# Shaping a nanobody interface against an Hpt domain

The target was an Hpt domain-containing protein from a Leptospiraceae bacterium: MGDLTSIIDPVKMEELRKLGGDTNEFLLELLNNYQSRFAELITEIEGHHNAGNLDGLRRSVHSLKGATVSLGLLNISRIIKDLDAEVKQANVDNVETSIKAMRDLEPELLELIAALQ

The starting binder was a nanobody of 125 residues: QVQLVESGGGLVQAGGSLRLSCAASGRTISSDAVGWFRQAPGKEREFVAAITGRGGRTYYADSVKGRFTISRDNAKNTVYLQMNSLKPEDTAVYYCAALVYRTTPDGMELYQFYWGQGTQVTVSS

Modelled complex:
């Protein structure tokens, strides 16, 4: 079990918390929206990959990277940054592995959300 | 590109009122989180008030609760800070900031902060 600083960048977390008056309420709103969008984008990435749609794959990966990095989510960011760089170069060898690794991190995202209640 | 411009600052006697405006251009901010922050000389920038996009929830620093009111006028794409019962301790440069969730033309989705340049509020005793 890691502390929250292993899940979310503490500088980003504090920055986002300040807009909610140093409560967690606004940050929780952002994370709940992200969790829903994360699930949608993972499904889109998988669908585009299975269809051989490289342009759609690049766009959906790019969307997930932006959403993830801008919220400071550390472990998902590592995976999606690498995947984004790979698909930009038309390298799709690791797409399925990356999807699995990111799905395996959804419980960590849920743990973060629960800890901030 | 979102631009935020604050206005409405000035010199006022203690007990007086001012209304600050944060006008946005380049994007409709009706669903974005917008906050007011202030910085007095030699002090760190501190949170004053915020209005979040979804639900329109408002948040206030303890030092301003009951005296300041944040509001949004979507028709004018503007967020206001009504400041009543002003105290010399409220003297600061006031900044608005917006946290914008945007989608770029190439499909990237991200949260991005935008800051205004600030407006001076001076409260004399």
């Amino acid at each position: 079990m890691g502390d929250l600083t292993s899940i979310i960048d503490p500088v980003k977390m504090e920055e986002l918390r300040k807009l909610g008056g140093d409560t967690n309420e606004f940050l929780l709103e952002l994370l709940n929206n992200y969790q829903s969008r994360f699930a949608e984008l993972i499904t889109e990435i998988e669908g585009h990959h299975n269809a051989g749609n490289l342009d759609g794959l690049r766009r959906s990966v790019h969307s997930l990277k932006g959403a993830t990095v801008s919220l400071g989510l550390l472990n998902i960011s590592r995976i999606i940054k690498d995947l984004d760089a790979e698909v930009k170069q038309a390298n799709v060898d690791n797409v399925e592995t990356s999807i699995k690794a990111m799905r395996d991190l959804e419980p960590e995202l849920l743990e973060l959300i629960a800890a901030l209640q | 590109q979102v631009q935020l411009v604050e206005s409405g600052g000035g010199l006022v006697q203690a007990g007086g009122s001012l209304r600050l405006s944060c006008a946005a251009s380049g994007r409709t901010i009706s669903s974005d989180a917008v906050g007011w922050f202030r910085q007095a000389p030699g002090k760190e920038r501190e949170f004053v008030a915020a209005i979040t996009g979804r639900g329109g929830r408002t948040y206030y620093a303890d030092s301003v609760k009951g005296r300041f009111t944040i509001s949004r006028d979507n028709a004018k794409n503007t967020v206001y800070l009504q400041m009543n019962s002003l105290k010399p301790e409220d003297t600061a440069v006031y900044y608005c900031a917006a946290l914008v969730y945007r989608t770029t033309p190439d499909g990237m989705e991200l949260y991005q902060f935008y800051w205004g340049q600030g407006t001076q509020v001076t409260v004399s005793s």

## The site

The site was mostly helical. On one side, target L16, L19, F26 and L30 formed a hydrophobic patch, bordered by the acidic E25 and E29. On the other lay target R37 and a helical stretch from R59 to L71. The binder's CDR2 faced the acidic edge, while framework F37 and F47 joined L99 and F113 on the patch. The middle of CDR3 reached across to the helical stretch.

All structures and statements about binding here come from computation, not experiment. Residues are numbered sequentially along each chain, without an antibody numbering scheme. Each mutant was made from the best binder so far, the incumbent, and compared with it.

## CDR2 and the hydrophobic patch

The first mutant combined Y59H, L99D and L110F. Y59 had lain against target G20 and E25, hydrogen bonding to the latter. L99 had covered the hydrophobic patch, and L110 had touched target G66. Together, the edits produced a large loss in predicted binding. The mutant could not be placed reliably on the target. Burying a charged aspartate among hydrophobic side chains was a plausible cause, although L99D was not tested alone.

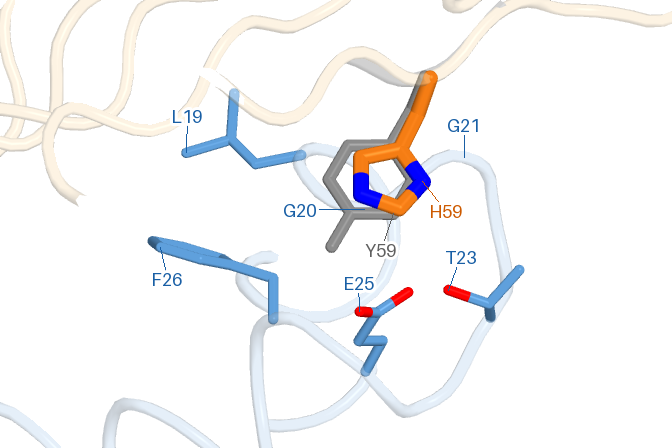
Y59H laid onto the earlier pose near target G20, E25 and F26, with the old side chain gray, the new one orange and target residues blue. The close-ups each come from a single predicted structure, whose polar contacts are dashed; the text follows the consensus of the predictions, so the two can differ.

The next mutant carried Y59F, D106P, E109K and F113N. Y59 and D106 had hydrogen bonded to target E25 and H62, respectively. E109 had formed a salt bridge with target R37, and F113 had rested on target E15, L16 and L19. Predicted affinity was far lower than the incumbent's, and again no dependable pose emerged. Lost hydrogen bonds, a positive charge beside an arginine and reduced hydrophobic cover could all have contributed.

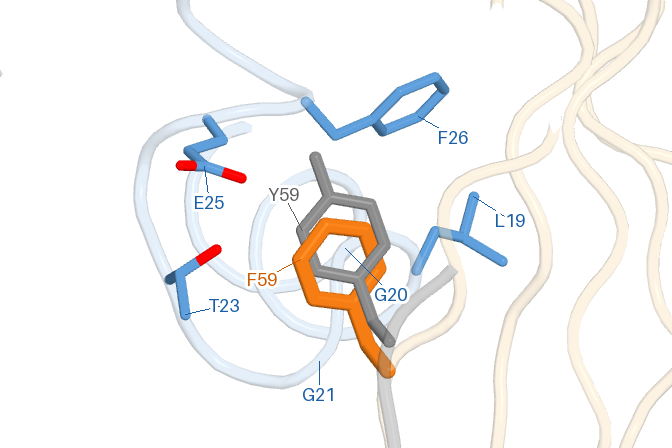
Y59F beside target G20, E25 and F26.

A97F, P105Q and F113L were then made in CDR3. Neither A97 nor P105 had kept a steady contact, whereas F113 had met target E15, L16 and L19. Modelled binding was better, and this mutant became the incumbent. F97 and L113 both packed against target L19, while Q105 made no lasting contact. Elsewhere, binder T52 gained a hydrogen bond to target E29. Redistributing bulk around the target leucine may have improved the fit, but no single edit could be credited.

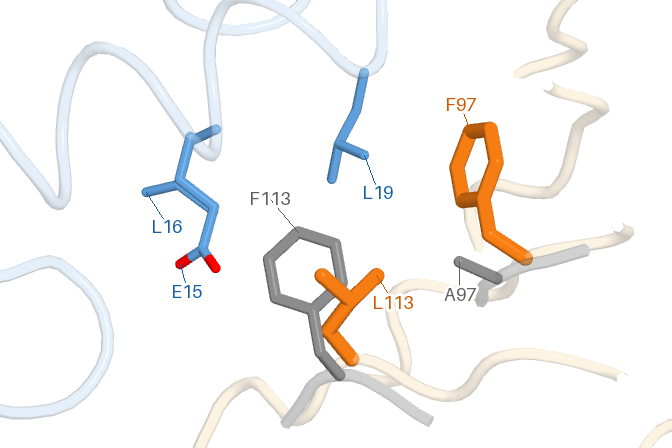
F113L and A97F with target E15, L16 and L19.

S31D and R54S changed CDR1 and CDR2 residues that had no steady partners, and the accompanying F97A removed the ring lying on target L19. With these edits, the target was expected to be held far more weakly. None of the new residues kept a contact, and binder F47 lost its packing against target L19 and G20. The missing ring was the likeliest cause, since only that edit removed a direct contact.

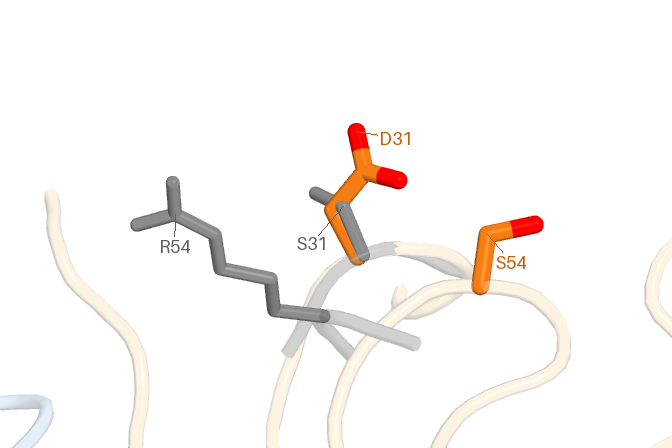
R54S and S31D, with the old binder laid onto the new pose and no target residue near enough to draw.

Y59I was made alone, at a CDR2 position where the tyrosine now only packed against target E25. The resulting sequence was predicted to bind more tightly and became the incumbent. I59 touched target G20, E25 and F26. Binder A50 and F97 also reached target F26, although binder L99 lost target L16 and L19. The compact, branched side chain probably let the binder settle more closely around the target's aromatic ring.

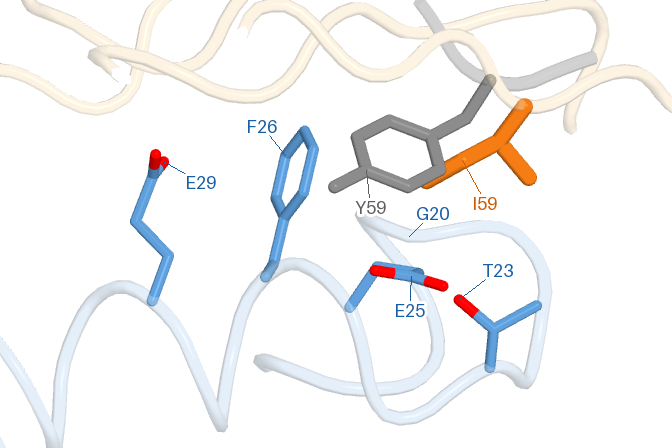
Y59I among target G20, E25, F26 and E29.

## The acidic edge and the CDR3 contacts

T52F, R54V, D106W and Y111S were introduced together. T52 had lain on target E25 and F26, the R54 backbone had hydrogen bonded to target E29, and D106 had bonded to target H62. Y111 had packed against target L30 and L71, with a backbone hydrogen bond to S70. The combination severely impaired predicted binding. With no trustworthy pose, the cause remained open: the added rings might have crowded the interface, or serine might have left the target leucines uncovered.

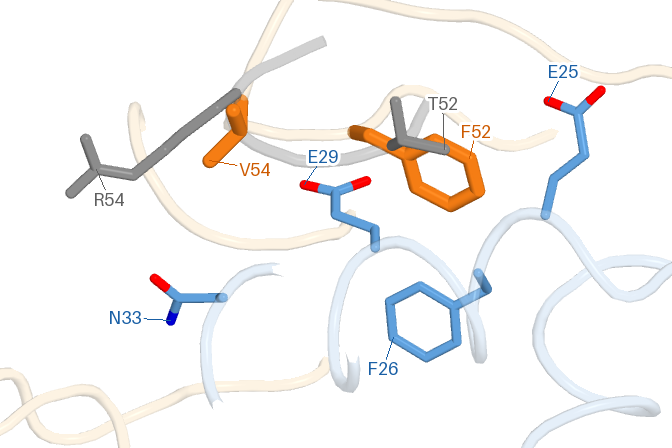
T52F and R54V near target E25, F26, E29 and N33.

Another mutant combined G53E, G107Q and Y111L. The backbones of G53 and G107 had hydrogen bonded to target E29 and S63, respectively, and Y111 had spanned target L30 and L71. These edits produced a large loss in computed binding. E53 sat close to the like charge of target E29, and Q107 lay against target R59. L111 kept target L30 and the backbone bond to S70 but no longer reached L71. Charge repulsion and reduced packing were both reasonable explanations.

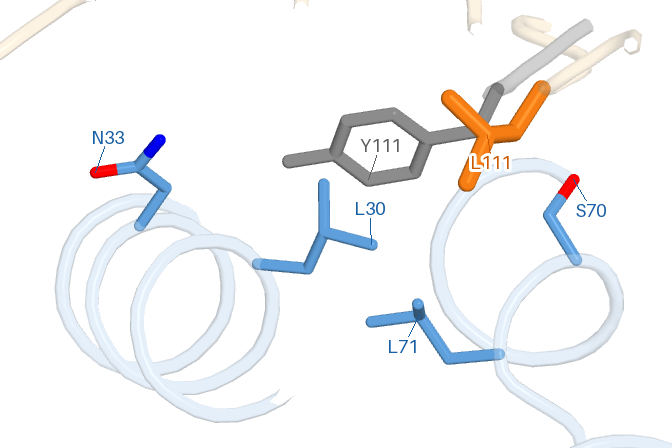
Y111L with target L30, N33, S70 and L71.

F97A was next made by itself, at a ring that now touched target L19 and F26. Predicted affinity fell far below the incumbent's. A97 made no steady contact, binder I59 lost target G20, and binder W115 lost target L19. This mutant isolated the value of F97, whose bulk apparently filled a space over the patch and supported neighbouring contacts.

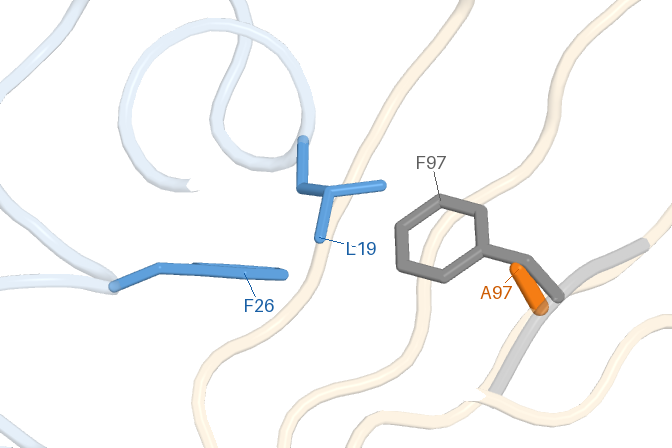
F97A beside target L19 and F26.

R54S, I59Y, F97A and M108E followed as a group. R54 had made its backbone bond to target E29, I59 had touched target G20, E25 and F26, and F97 had covered target L19 and F26. M108 had rested on target H62 and G66. Modelled binding was much worse than the incumbent's. S54 and A97 had no steady partners, Y59 touched target E25 and hydrogen bonded to E29, and E108 added contact with target K65 and a backbone bond to H62. Given its effect alone, F97A could have accounted for the loss.

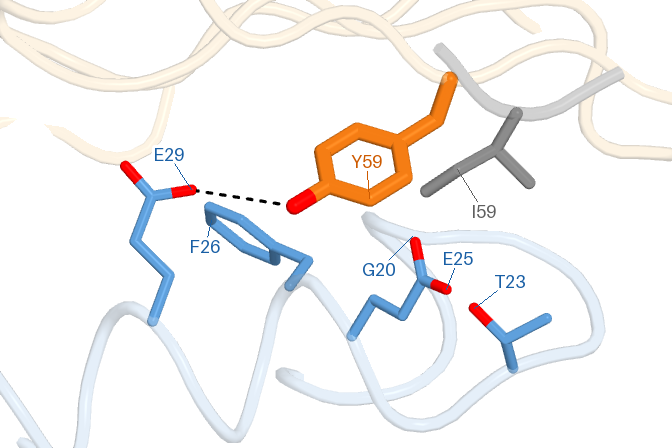
I59Y near target G20, E25, F26 and E29.

The next edits were T52R, G53S and M108E. T52 had touched target E25 and F26, the G53 backbone had bonded to target E29, and M108 had met target H62 and G66. Had they been adopted, the target would have been held more weakly, according to the prediction. R52 formed salt bridges with target E25 and E29, as did E108 with target K65. However, binder positions 53 and 54 lost their backbone bonds to target E29. The new charge pairs may not have repaid the cost of disturbing the loop or replacing the methionine.

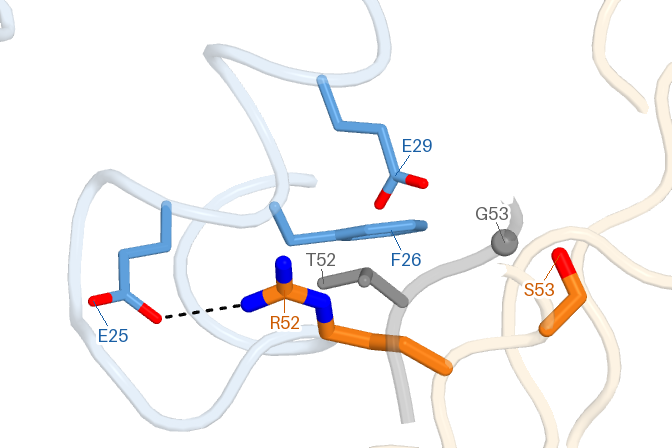
T52R and G53S facing target E25, F26 and E29.

## CDR3 along the target helices

L110T changed a residue that only grazed target G66 and S70. The mutant was predicted to bind about as tightly as the incumbent, which was retained. T110 brushed the same residues, suggesting that the leucine side chain had contributed little in this pose.

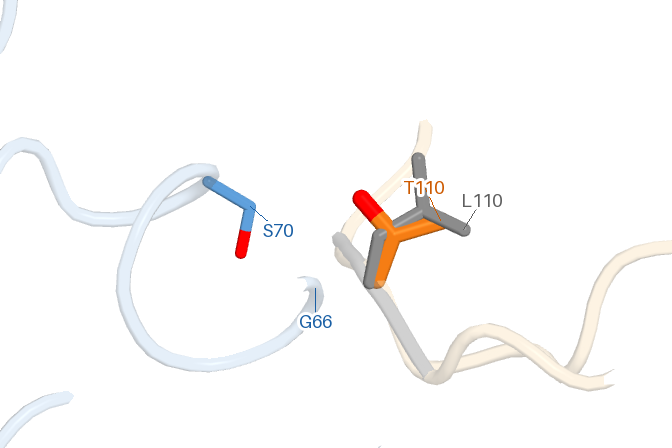
L110T beside target G66 and S70.

E109D shortened an acidic side chain by one methylene group. E109 had formed a salt bridge with target R37, packed against and hydrogen bonded to S63, and shared a backbone hydrogen bond with A67. The edit impaired predicted binding. D109 preserved all of these except the hydrogen bond to target S63, so reach seemed to matter as well as charge.

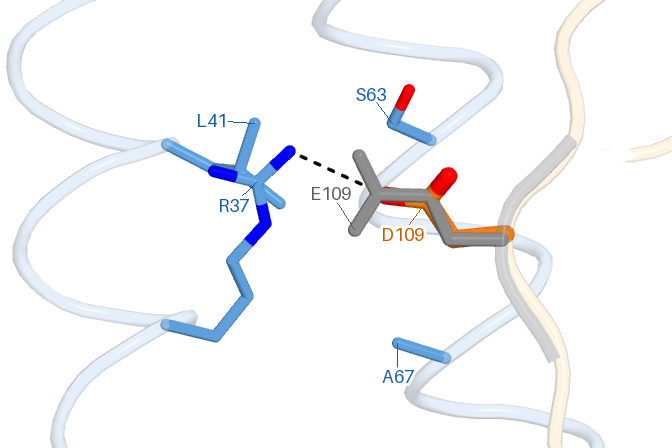
E109D with target R37, L41, S63 and A67.

S31D, T52R, Y101S and D106E were made together. S31 had no steady contact, T52 had lain on target E25 and F26, Y101 had skimmed target R37 and A67, and D106 had bonded to target H62. The edits produced a gain in predicted binding, and the mutant became the incumbent.

The pose shifted. E106 lay against target L41, R59, S60 and S63, making a salt bridge with R59 and a backbone hydrogen bond to R37. R52 paired with target E25 and E29, while D31 and S101 made no steady contact. Complementary charges on both sides of the site may have outweighed the loss of CDR2's backbone bonds to target E29. Since T52R had also appeared in a mutant predicted to be weaker, its salt bridges alone did not guarantee a gain.

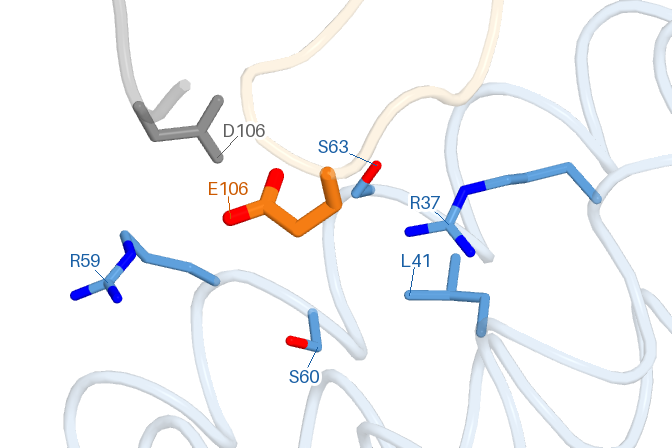
D106E, with the old binder laid onto the new pose, near target R37, L41, R59, S60 and S63.

I59Y, F97A and E106D each restored a starting residue. I59 now only brushed target G20, F97 lay on target L19, and E106 sat by target R37 and R59. Computed affinity was far lower. Y59 packed against target G20 and G21, and A97 scarcely reached target L19. D106 kept the glutamate's contacts but lay near the like charge of target E44, and binder R52 lost its bridge to target E25. Removing F97 was again a likely cause, perhaps compounded by repulsion.

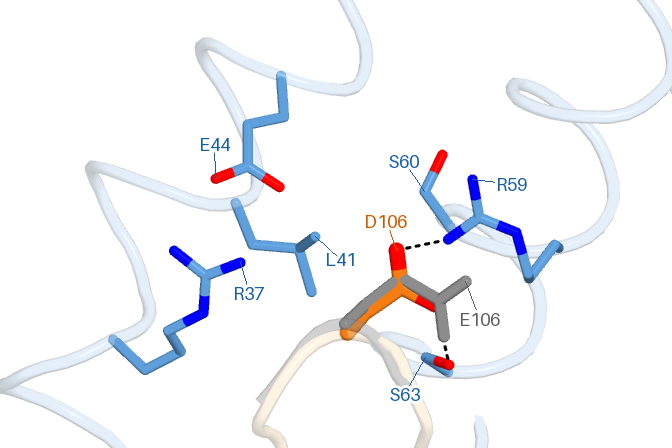
E106D among target R37, L41, E44, R59, S60 and S63.

L113V trimmed a side chain that had packed against target E15 and L19. Modelled binding was much worse than the incumbent's. V113 retained only target L19, and binder L99 lost target L19 and L30, although binder M108 and E109 gained contacts elsewhere. The shorter, beta-branched valine probably could not sustain the packing over the patch.

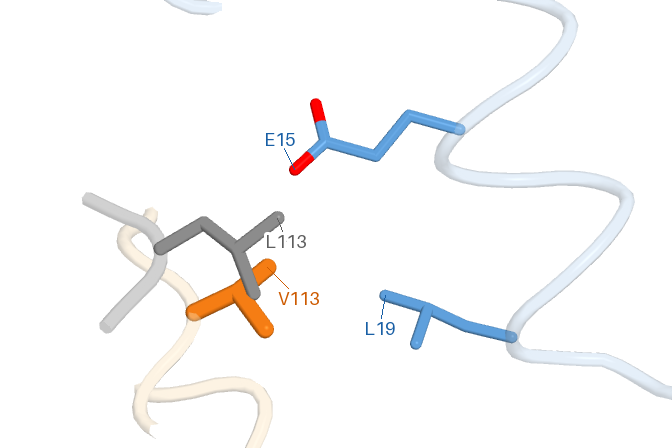
L113V beside target E15 and L19.

R52T, I59Y, Q105P and E106D were also combined. R52 had paired with target E25 and E29, and E106 with target R59. I59 and Q105 had lightly touched target G20 and R59, respectively. With these edits, the target was expected to be held far more weakly. The pose shifted, and binder D106 and M108 returned to target H62. T52 touched target F26 and hydrogen bonded to E29, Y59 lay on target E25, and P105 had no steady partner. Losing salt bridges on both sides plausibly contributed, though the edits were not separated.

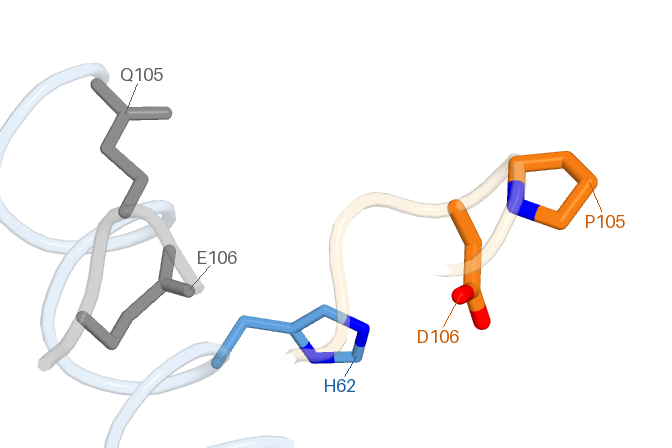
E106D and Q105P near target H62, with the old binder laid onto the new pose.

## The whole interface

The best design carried S31D, T52R, Y59I, A97F, Y101S, P105Q, D106E and F113L. Its interface was modelled with confidence, and its predicted binding was far better than that of the starting binder.

Its sequence was: QVQLVESGGGLVQAGGSLRLSCAASGRTISDDAVGWFRQAPGKEREFVAAIRGRGGRTIYADSVKGRFTISRDNAKNTVYLQMNSLKPEDTAVYYCFALVSRTTQEGMELYQLYWGQGTQVTVSS

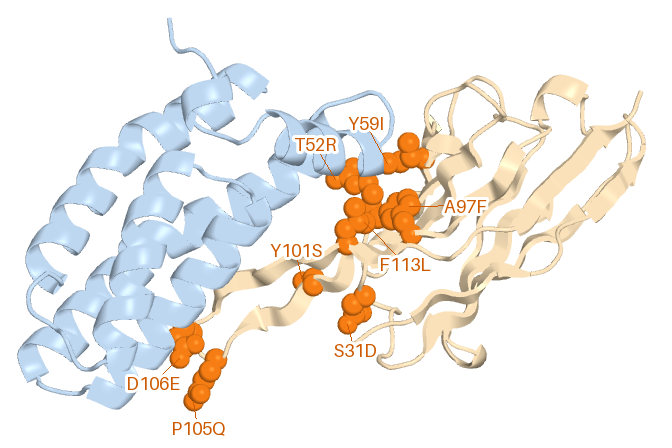
The final complex, with the target pale blue, the binder pale orange and side chains that differ from the start as orange spheres.

The predictions most clearly favored hydrophobic cover for the patch around target L19 and F26. Single edits supported phenylalanine over alanine at binder position 97, leucine over valine at 113, and isoleucine over tyrosine at 59. Binder F37, F47, L99 and Y111 completed the hydrophobic surface, although none was tested alone.

Around that core, the predictions favored long side chains of complementary charge: binder R52 facing target E25 and E29, and binder E106 facing target R59, both supported only in combination with other edits. In the earlier pose, binder position 109 preferred glutamate to aspartate, while 110 tolerated threonine.

The predictions argued against shrinking binder F97 or L113. Less certainly, they also disfavored a charge at 99, an acid at 53, a lysine at 109 and a smaller residue at 111. Added salt bridges were no assurance of better predicted binding, and appeared to help only when the surrounding loops and packing suited them.